Engineer: What sort of surface does this nanobody cover? The target is an ABC transporter domain-containing protein.

Target sequence: MSIITLEAVGFQPYGTPILQEISFTVPKGAYLAISGPSGGGKSTLLKLIATLLTPTTGEINFQGKSQSAYPVTEYRRQVSYCFQQPQLFGETVEDNLRFPFEIRQEEFKLEKVRELLRQVDLPERFLDKSILELSGGERQRVALIRNLVFLPQVLLLDEVTVGLDEESKQIVQALIRQVHSQGVTILQVSHDEEDLRQAKGEIKIEGGRLVHESISGQ

Starting nanobody sequence: EVQLVESGGGVVQPGGSLRLSCAASGSTVILYMMYWYRQAAGIERELIATIAYSGRARYVDSVKGRFTISRDNSENTMYLQMNSLRAEDTGLYYCAAVSVDLGLPSYYWGQGTLVTVSS

Co-folded model of the target and the binder:
């Protein structure tokens, strides 16, 4: 069963194509690495799937329907995007971890948030910490668990381990494995060899084109 | 895109009350957090009250118990009920807000509404 399908997807906003004729199918529960040289269109591909960008040609389907057939908010809760350089908002870490509950009008589940903080090696008292006092690695981990408070169907990871020290990288990699083991479909852009080895399949993008695919499923 | 417009400012005697409003127009994005700032002459703008989409509010000590922030999400409008006003509350009151789309915040500011507390 496929959860994401790209059919001849192109992206050419300014005359020079960035992506051309991208076609592939993502099985539900897959963990795919998106690989290839820098500037080849990898992050652009993730952003098209996330609805941060709109294809100029072709079509992207989610669960058998065009992505454009969904209310944008509904789609983006199910297909979640994690930035390489995430931005936090409000004043504290707690403001960021309460956000997913509050926009859904659901009760804040402190126990769930405590567990996520522990999984990324951040102390519970971190909730009161000012977002201005966080290191880049701490910001990345807070932003990541913010997207995981409510598990999405598809998780799009755009170089989320870049700039992390080895210990923090291993912590994030372990969390990603755990999320995948819960049935979440993952597409990850990374240049890190350990991230690429963790994936169970590969989509290679070069010069804006699909040049290799190895999709083995879960 | 999103425009914030304050209203309700005016002249009031000490001990009086005013109710400020901040209406958001333009885009239909959710404003996660909304803020009231005030600026007295010659002083930097200070945050005085914050309200999240859920209604969760925070206040600085100088206004606690006298000011109440609230919001009506269906009207995209925020309010500040100011009671027991003092001369030190005189200033220009600004509405601000942050919207969040896919984890990307965007900040917006209103033009301000003047509150003068004088006998």
């Amino acid at each position: 069963m496929s959860i994401i399908t790209l059919e001849a997807v192109g992206f050419q906003p300014y005359g020079t194509p960035i992506l051309q004729e991208i076609s592939f199918t993502v099985p539900k529960g897959a963990y795919l690495a998106i690989s290839g040289p820098s500037g080849g269109g990898k992050s652009t591909l993730l952003k098209l799937i996330a609805t941060l960008l709109t294809p100029t040609t072709g079509e992207i389907n989610f669960q058998g329907k065009s992505q454009s057939a969904y209310p944008v908010t509904e789609y983006r809760r199910q297909v979640s995007y994690c930035f390489q350089q995430p931005q936090l908002f409000g004043e504290t870490v707690e403001d960021n971890l309460r956000f997913p509950f509050e926009i859904r009008q659901e009760e804040f589940k402190l126990e769930k948030v405590r567990e996520l903080l522990r999984q990324v090696d951040l102390p519970e008292r971190f909730l009161d910490k000012s977002i201005l006092e966080l290191s880049g690695g701490e910001r990345q981990r807070v932003a990541l668990i913010r997207n995981l408070v409510f598990l999405p169907q598809v998780l799009l990871l755009d170089e989320v381990t870049v700039g992390l020290d080895e210990e923090s990288k291993q912590i994030v990699q372990a969390l990603i494995r755990q999320v995948h083991s819960q049935g979440v479909t993952i597409l990850q852009v990374s240049h890190d060899e350990e991230d690429l080895r963790q994936a169970k399949g590969e989509i290679k993008i070069e010069g804006g084109r699909l040049v290799h695919e190895s999709i083995s499923g879960q | 895109e999103v425009q914030l417009v304050e209203s309700g400012g005016g002249v009031v005697q000490p001990g009086g009350s005013l109710r400020l409003s901040c209406a958001a127009s333009g885009s239909t994005v959710i404003l996660y957090m909304m803020y009231w700032y005030r600026q007295a002459a010659g002083i930097e703008r200070e945050l005085i009250a914050t309200i999240a989409y859920s209604g969760r509010a925070r206040y600085v000590d100088s206004v606690k118990g006298r000011f109440t922030i609230s919001r009506d999400n269906s009207e995209n409008t925020m309010y500040l009920q100011m009671n027991s006003l003092r001369a030190e509350d005189t200033g220009l009151y600004y509405c601000a807000a942050v919207s969040v789309d896919l984890g990307l915040p965007s900040y917006y500011w209103g033009q301000g509404t003047l509150v003068t507390v004088s006998s």

Analyst: It covers a patch of loops and helices that mixes hydrophobic and charged side chains. The target offers L52, F83, F89 and F99 as nonpolar surfaces, alongside acidic E91, D95 and E102 and basic R76 and R98. Numbering runs sequentially along each chain and follows no antibody scheme. The structures and outcomes here are all computational predictions, and none has been measured experimentally.

Engineer: What does S54N in the binder's CDR2 do?

Analyst: The modelled interaction gets weaker. Serine sits against target E102 and hydrogen-bonds to it, whereas asparagine hardly makes contact. Elsewhere, binder Y35 and V98 pick up target G90 and F89 respectively, while binder L102 loses target L52. Those gains apparently do not make up for the losses, and the starting design remains the parent sequence.

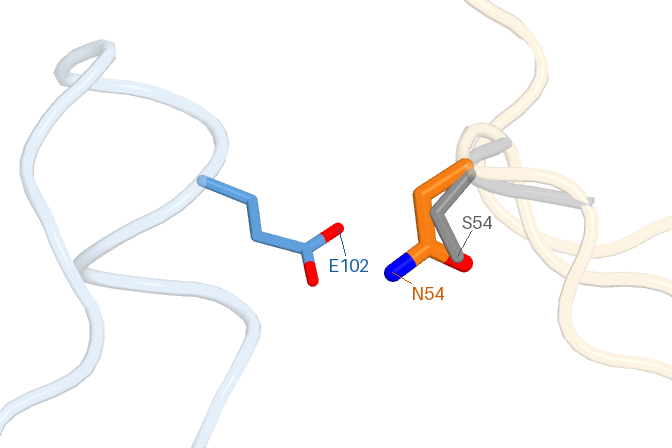
Close-up of S54N near target E102, with the old binder laid onto the new pose, the old side chain in gray, the new one in orange and the target in blue. These views use one predicted model apiece and draw its polar contacts as dashes; the discussion ignores those that don't recur across predictions.

Engineer: And S54T, which keeps a hydroxyl?

Analyst: Computed binding goes down sharply. The binder can no longer be placed reliably on the target, so there are no new contacts to compare with serine's hydrogen bond to target E102. Threonine's extra methyl group may crowd the site. Together with the asparagine result, that suggests a position suited to a very small side chain.

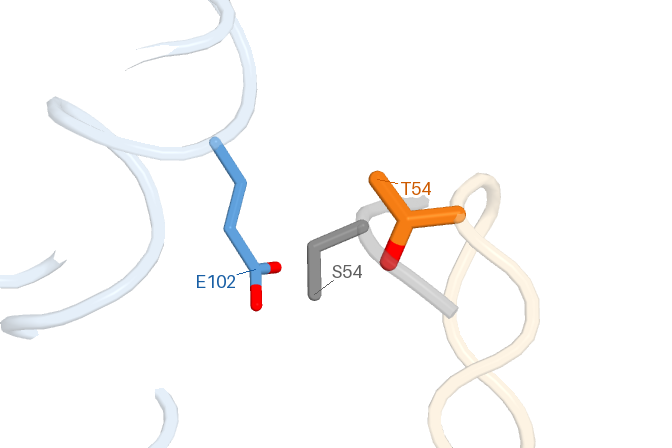
S54T on the binder, shown with target E102.

Engineer: How does Y35R in CDR1 fare?

Analyst: It scores far below the parent sequence. The tyrosine only grazes target G90, yet with arginine the whole binding arrangement becomes uncertain. Such a light contact does not explain the drop. The ring may help support the nanobody's own loops, but that is conjecture.

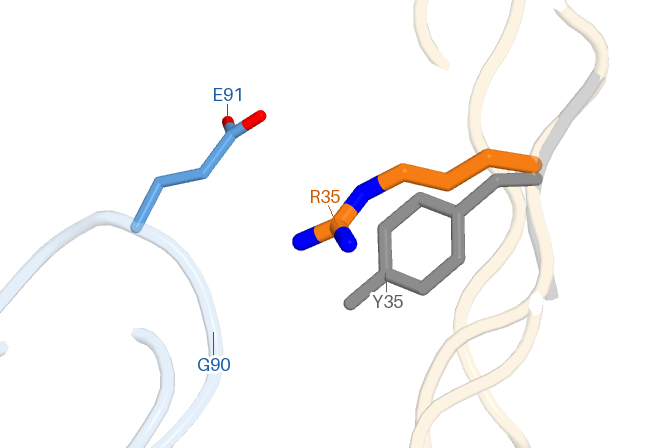
The Y35R substitution beside target G90 and E91.

Engineer: Staying in CDR1, what about Y32D?

Analyst: That design is a much poorer predicted binder. Y32 lies against target F89, F99 and E102, and hydrogen-bonds to E102 and the backbone of D95. With aspartate, no dependable complex emerges. It probably suffers both from removing a ring that covers hydrophobic surface and from bringing negative charge close to the target's acids.

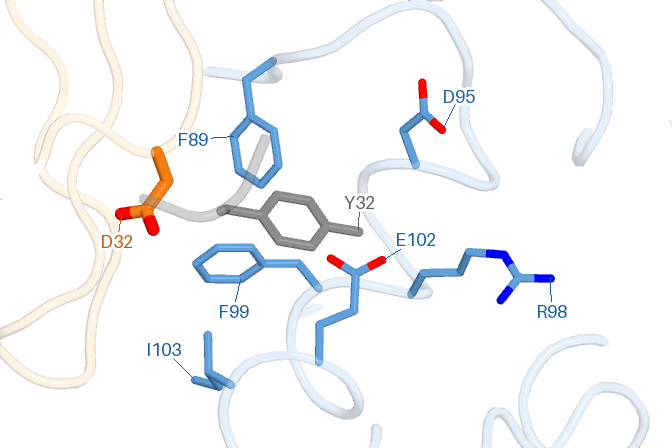
Y32D among target F89, D95, R98, F99, E102 and I103.

Engineer: R58K keeps the positive charge at that CDR2 position. What happens?

Analyst: It is expected to hurt. Arginine forms salt bridges with target E91 and D95, while lysine retains only the link to D95. Arginine's broad guanidinium group can engage neighbouring carboxylates at once, which lysine's compact amino group seems unable to do here.

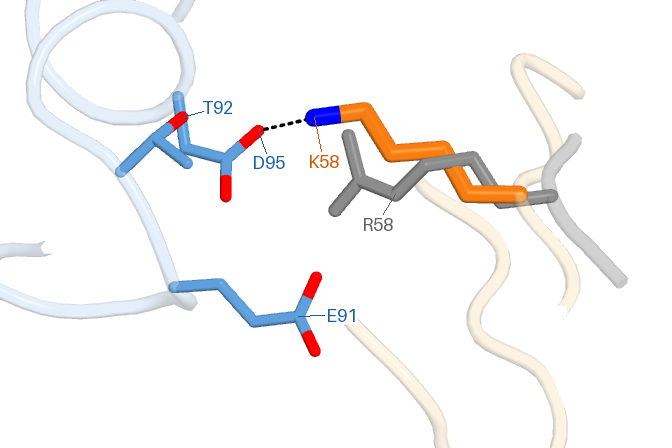
R58K with target E91, T92 and D95.

Engineer: What if that position is aromatic, with R58F?

Analyst: Computed binding goes down. The salt bridges to target E91 and D95 disappear, and phenylalanine finds no lasting partner. Binder Y35 gains a hydrogen bond to the target's G90 backbone and binder V98 meets target F89, while binder L102 comes away from target L52. The likeliest cost is leaving the acids without this positive partner.

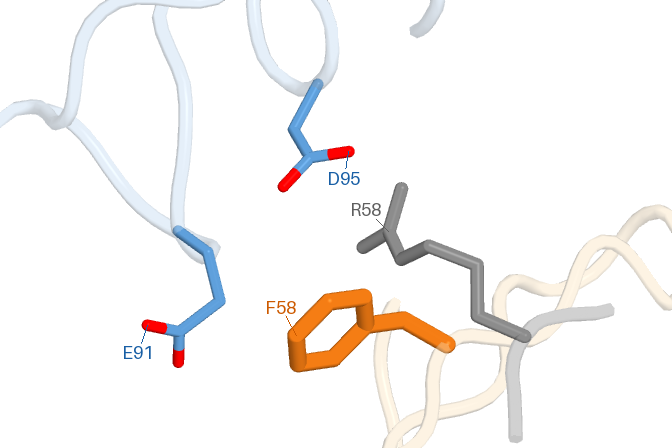
R58F next to target E91 and D95.

Engineer: Over in CDR3, what does L102M do?

Analyst: The modelled interaction gets stronger. Methionine rests against target L52 and R76, just as leucine does, so the contacts alone do not show why. Its longer, unbranched chain may adapt better to L52 and the nonpolar stretch of R76. L102M is carried forward into the parent sequence.

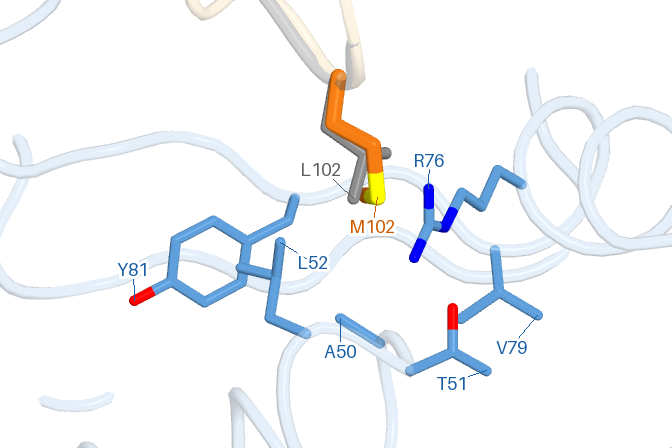
L102M amid target A50, T51, L52, R76, V79 and Y81.

Engineer: On that new parent, how does Y53Q in CDR2 compare?

Analyst: It scores below the parent sequence. Tyrosine has only a glancing contact with target E102, and glutamine has no consistent contact at all. Little is visibly lost, so the cause is unclear, though a flexible polar side chain may offer less useful surface than the ring.

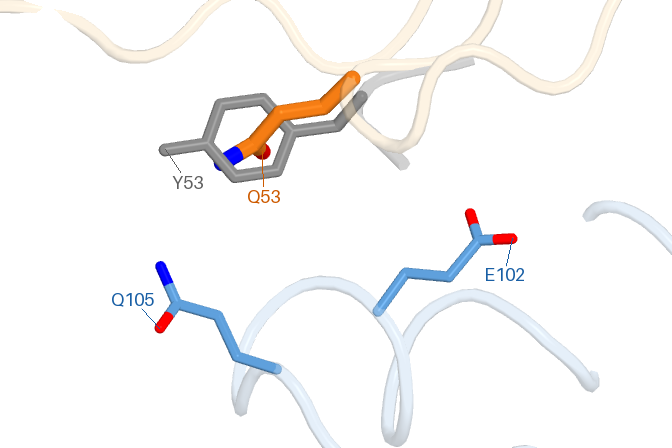
Y53Q in the vicinity of target E102 and Q105.

Engineer: What is the result for R58H, also in CDR2?

Analyst: Computed binding falls a long way. In place of a complex with arginine bridging target E91 and D95, there is no trustworthy placement of the binder. Histidine is shorter and mostly uncharged at neutral pH. Taken with lysine and phenylalanine, it suggests that this site depends on arginine's charge, reach and shape together.

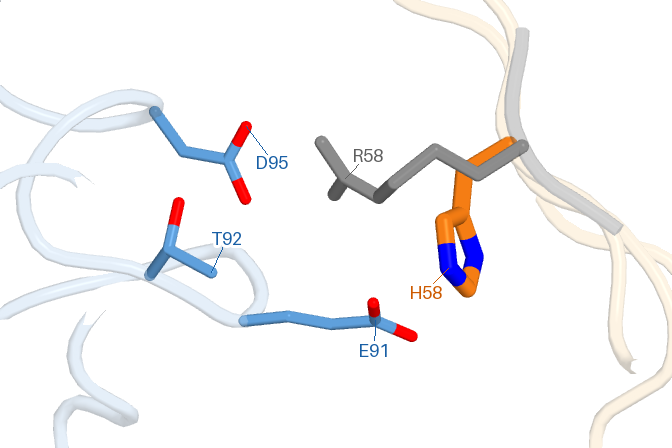
R58H alongside target E91, T92 and D95.

Engineer: And Y53I in the same loop?

Analyst: This design is a better predicted binder. Isoleucine settles against target E102, which tyrosine merely brushes, and binder M33 gains contact with target D95. Glutamate has methylene groups behind its charged tip, and a compact hydrophobic residue may fit against them better than either tyrosine or glutamine. The parent sequence now carries Y53I and L102M.

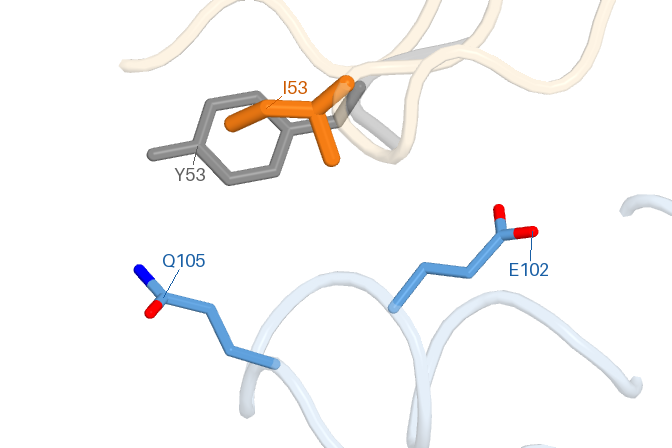
Y53I shown with target E102 and Q105.

Engineer: What comes of M33L in CDR1?

Analyst: Computed binding goes up. Leucine keeps methionine's contact with target D95, and a hydrogen bond appears between binder T50 and target E91. The less flexible leucine may help seat the surrounding residues, so the benefit could be partly indirect. M33L joins Y53I and L102M in the parent sequence.

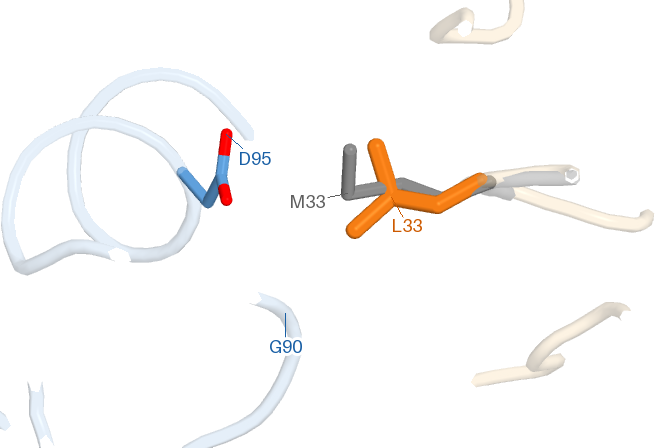
M33L near target G90 and D95.

Engineer: How about L104I in CDR3?

Analyst: It scores about level with the parent sequence. Both isomers lean on target F83, which seems to accept hydrophobic bulk with either branching pattern. The parent keeps L104.

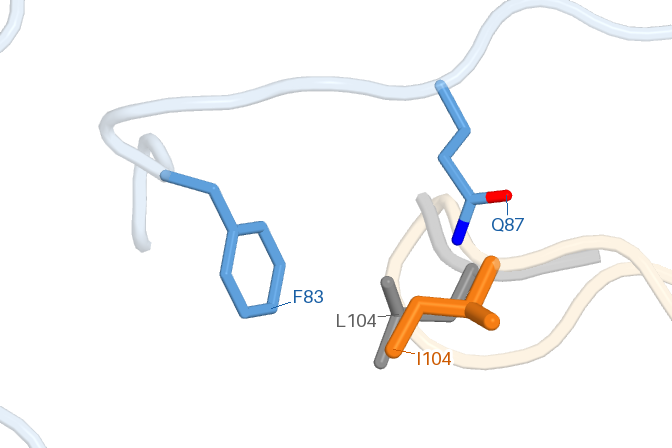
L104I beside target F83 and Q87.

Engineer: Back in CDR1, what does L33N do?

Analyst: The modelled interaction gets much weaker. Leucine lies against target D95, but the asparagine design has no well-defined bound position. Although the two side chains are similar in shape, asparagine is polar. Since methionine and leucine both support a complex, the position appears to need nonpolar bulk, even though its target neighbour is an acid.

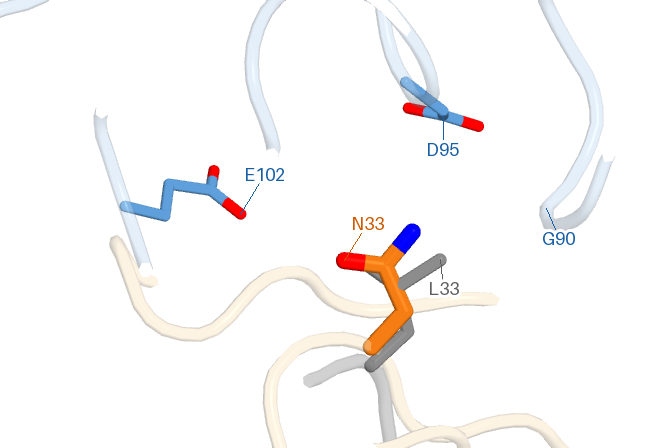
L33N with target G90, D95 and E102.

Engineer: And I30V, earlier in that loop?

Analyst: Computed binding is essentially unchanged. Isoleucine touches target I103, while valine, a carbon smaller, makes no persistent contact with the target. That particular contact therefore seems to contribute little. The parent sequence retains I30.

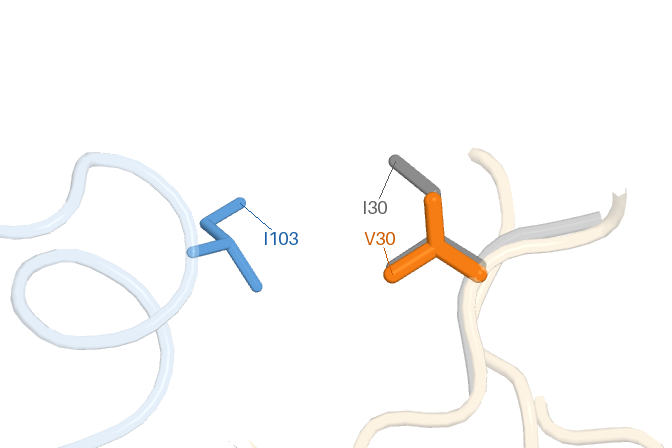
I30V and the target's I103.

Engineer: What is the effect of Y107A in CDR3?

Analyst: It makes a poorer predicted binder. In the parent sequence, Y107 hydrogen-bonds to the backbone of target G90. Alanine has neither the reach nor the hydroxyl for that and loses its hold on the target, which plausibly accounts for the decline.

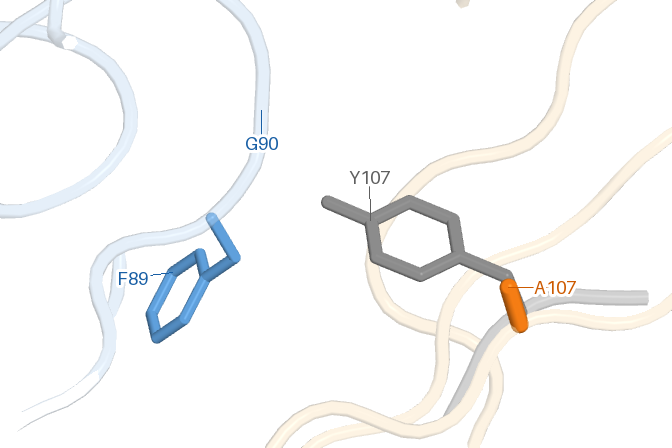
Y107A near target F89 and G90.

Engineer: How does I30S in CDR1 turn out?

Analyst: It is expected to hurt a great deal. The parent's isoleucine meets target I103, whereas with serine the binder's placement is unreliable. Losing I103 is unlikely to be the whole reason, because valine gives up that contact at no clear cost. A branched hydrophobic residue may instead be needed to hold CDR1 in shape.

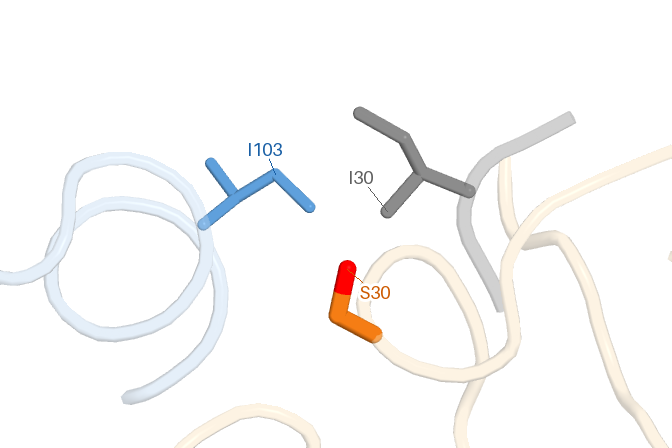
I30S beside target I103, with the variant laid onto the earlier design's pose.

Engineer: What about Y107G in CDR3?

Analyst: That design scores below the parent sequence. Like alanine, glycine forfeits the hydrogen bond to the target's G90 backbone and offers no stable contact in return. It may also loosen the loop, but the missing tyrosine side chain is the simplest explanation for both results.

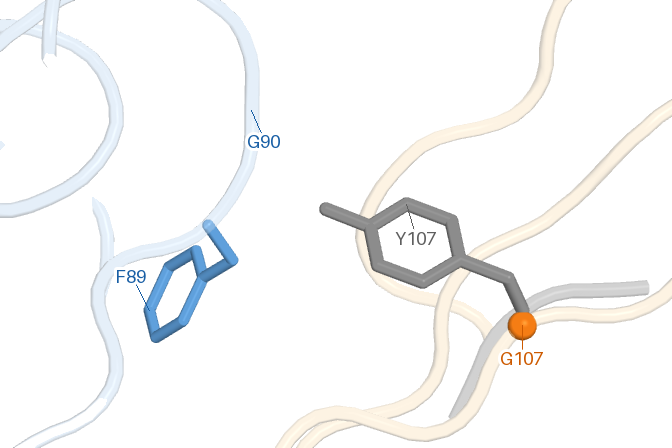
Y107G shown with target F89 and G90.

Engineer: And Y32Q in CDR1?

Analyst: Computed binding drops steeply. Glutamine still touches target F99, but loses tyrosine's packing against F89 and E102, along with its hydrogen bonds to E102 and the backbones of D95 and F99. Binder S54 also lets go of target E102. Binder L33 and V98 gain contact with target F89, evidently without compensating. Because neutral glutamine and charged aspartate both do so badly, the loss of tyrosine's ring and hydroxyl is probably the main problem.

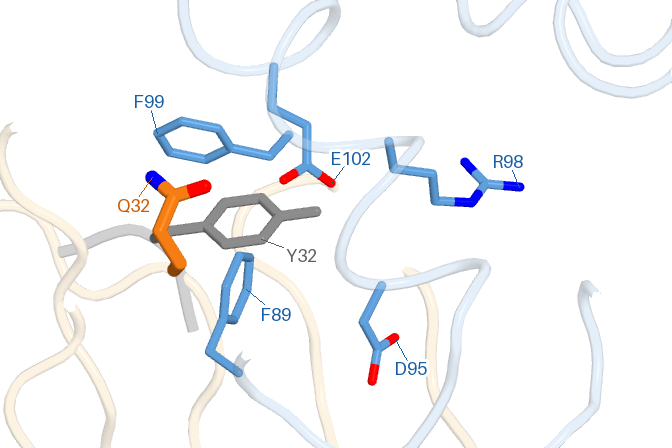
Y32Q among target F89, D95, R98, F99 and E102.

Engineer: Which design comes out best overall?

Analyst: The one combining M33L, Y53I and L102M, a substitution in each CDR. It is a far better predicted binder than the starting nanobody, and its interface is modelled with confidence.

Final sequence: EVQLVESGGGVVQPGGSLRLSCAASGSTVILYLMYWYRQAAGIERELIATIAISGRARYVDSVKGRFTISRDNSENTMYLQMNSLRAEDTGLYYCAAVSVDMGLPSYYWGQGTLVTVSS

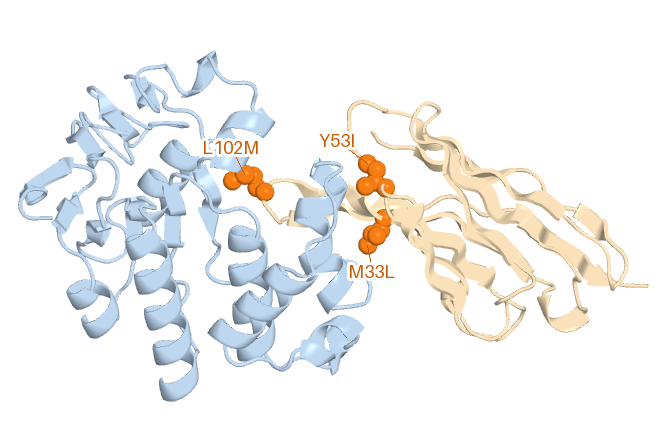
The whole final complex, with the target in pale blue, the binder in pale orange and the side chains changed by M33L, Y53I and L102M as orange spheres.

Engineer: So what does this target want from a binder?

Analyst: The predictions favor a tyrosine at binder position 32, where it can cover target F89 and F99 while hydrogen-bonding to E102 and the nearby backbone. They also favor precise partners for the target's acids: arginine at 58 to span E91 and D95, and a small serine at 54 for E102. Tyrosine at 107 supplies the reach to the target's G90 backbone.

Around those anchors, the modelled interface prefers hydrophobic side chains of the appropriate shape: leucine at 33 against target D95, isoleucine at 53 against E102, and methionine at 102 against L52 and R76. Binder position 30 accepts isoleucine or valine, and 104 accepts leucine or isoleucine. Binder R56 forms salt bridges with target D95 and E102, binder D101 pairs with target R76, and binder V100 and P105 help cover target F89, although no substitution tests their importance.

The predictions argue against polar replacements for the hydrophobic residues at 30, 33 and 53, enlarging S54, trimming Y107, putting arginine at 35, and replacing Y32 or R58. Even on this charged surface, the computed gains come from reshaping hydrophobic side chains while keeping the existing hydrogen bonds and salt bridges.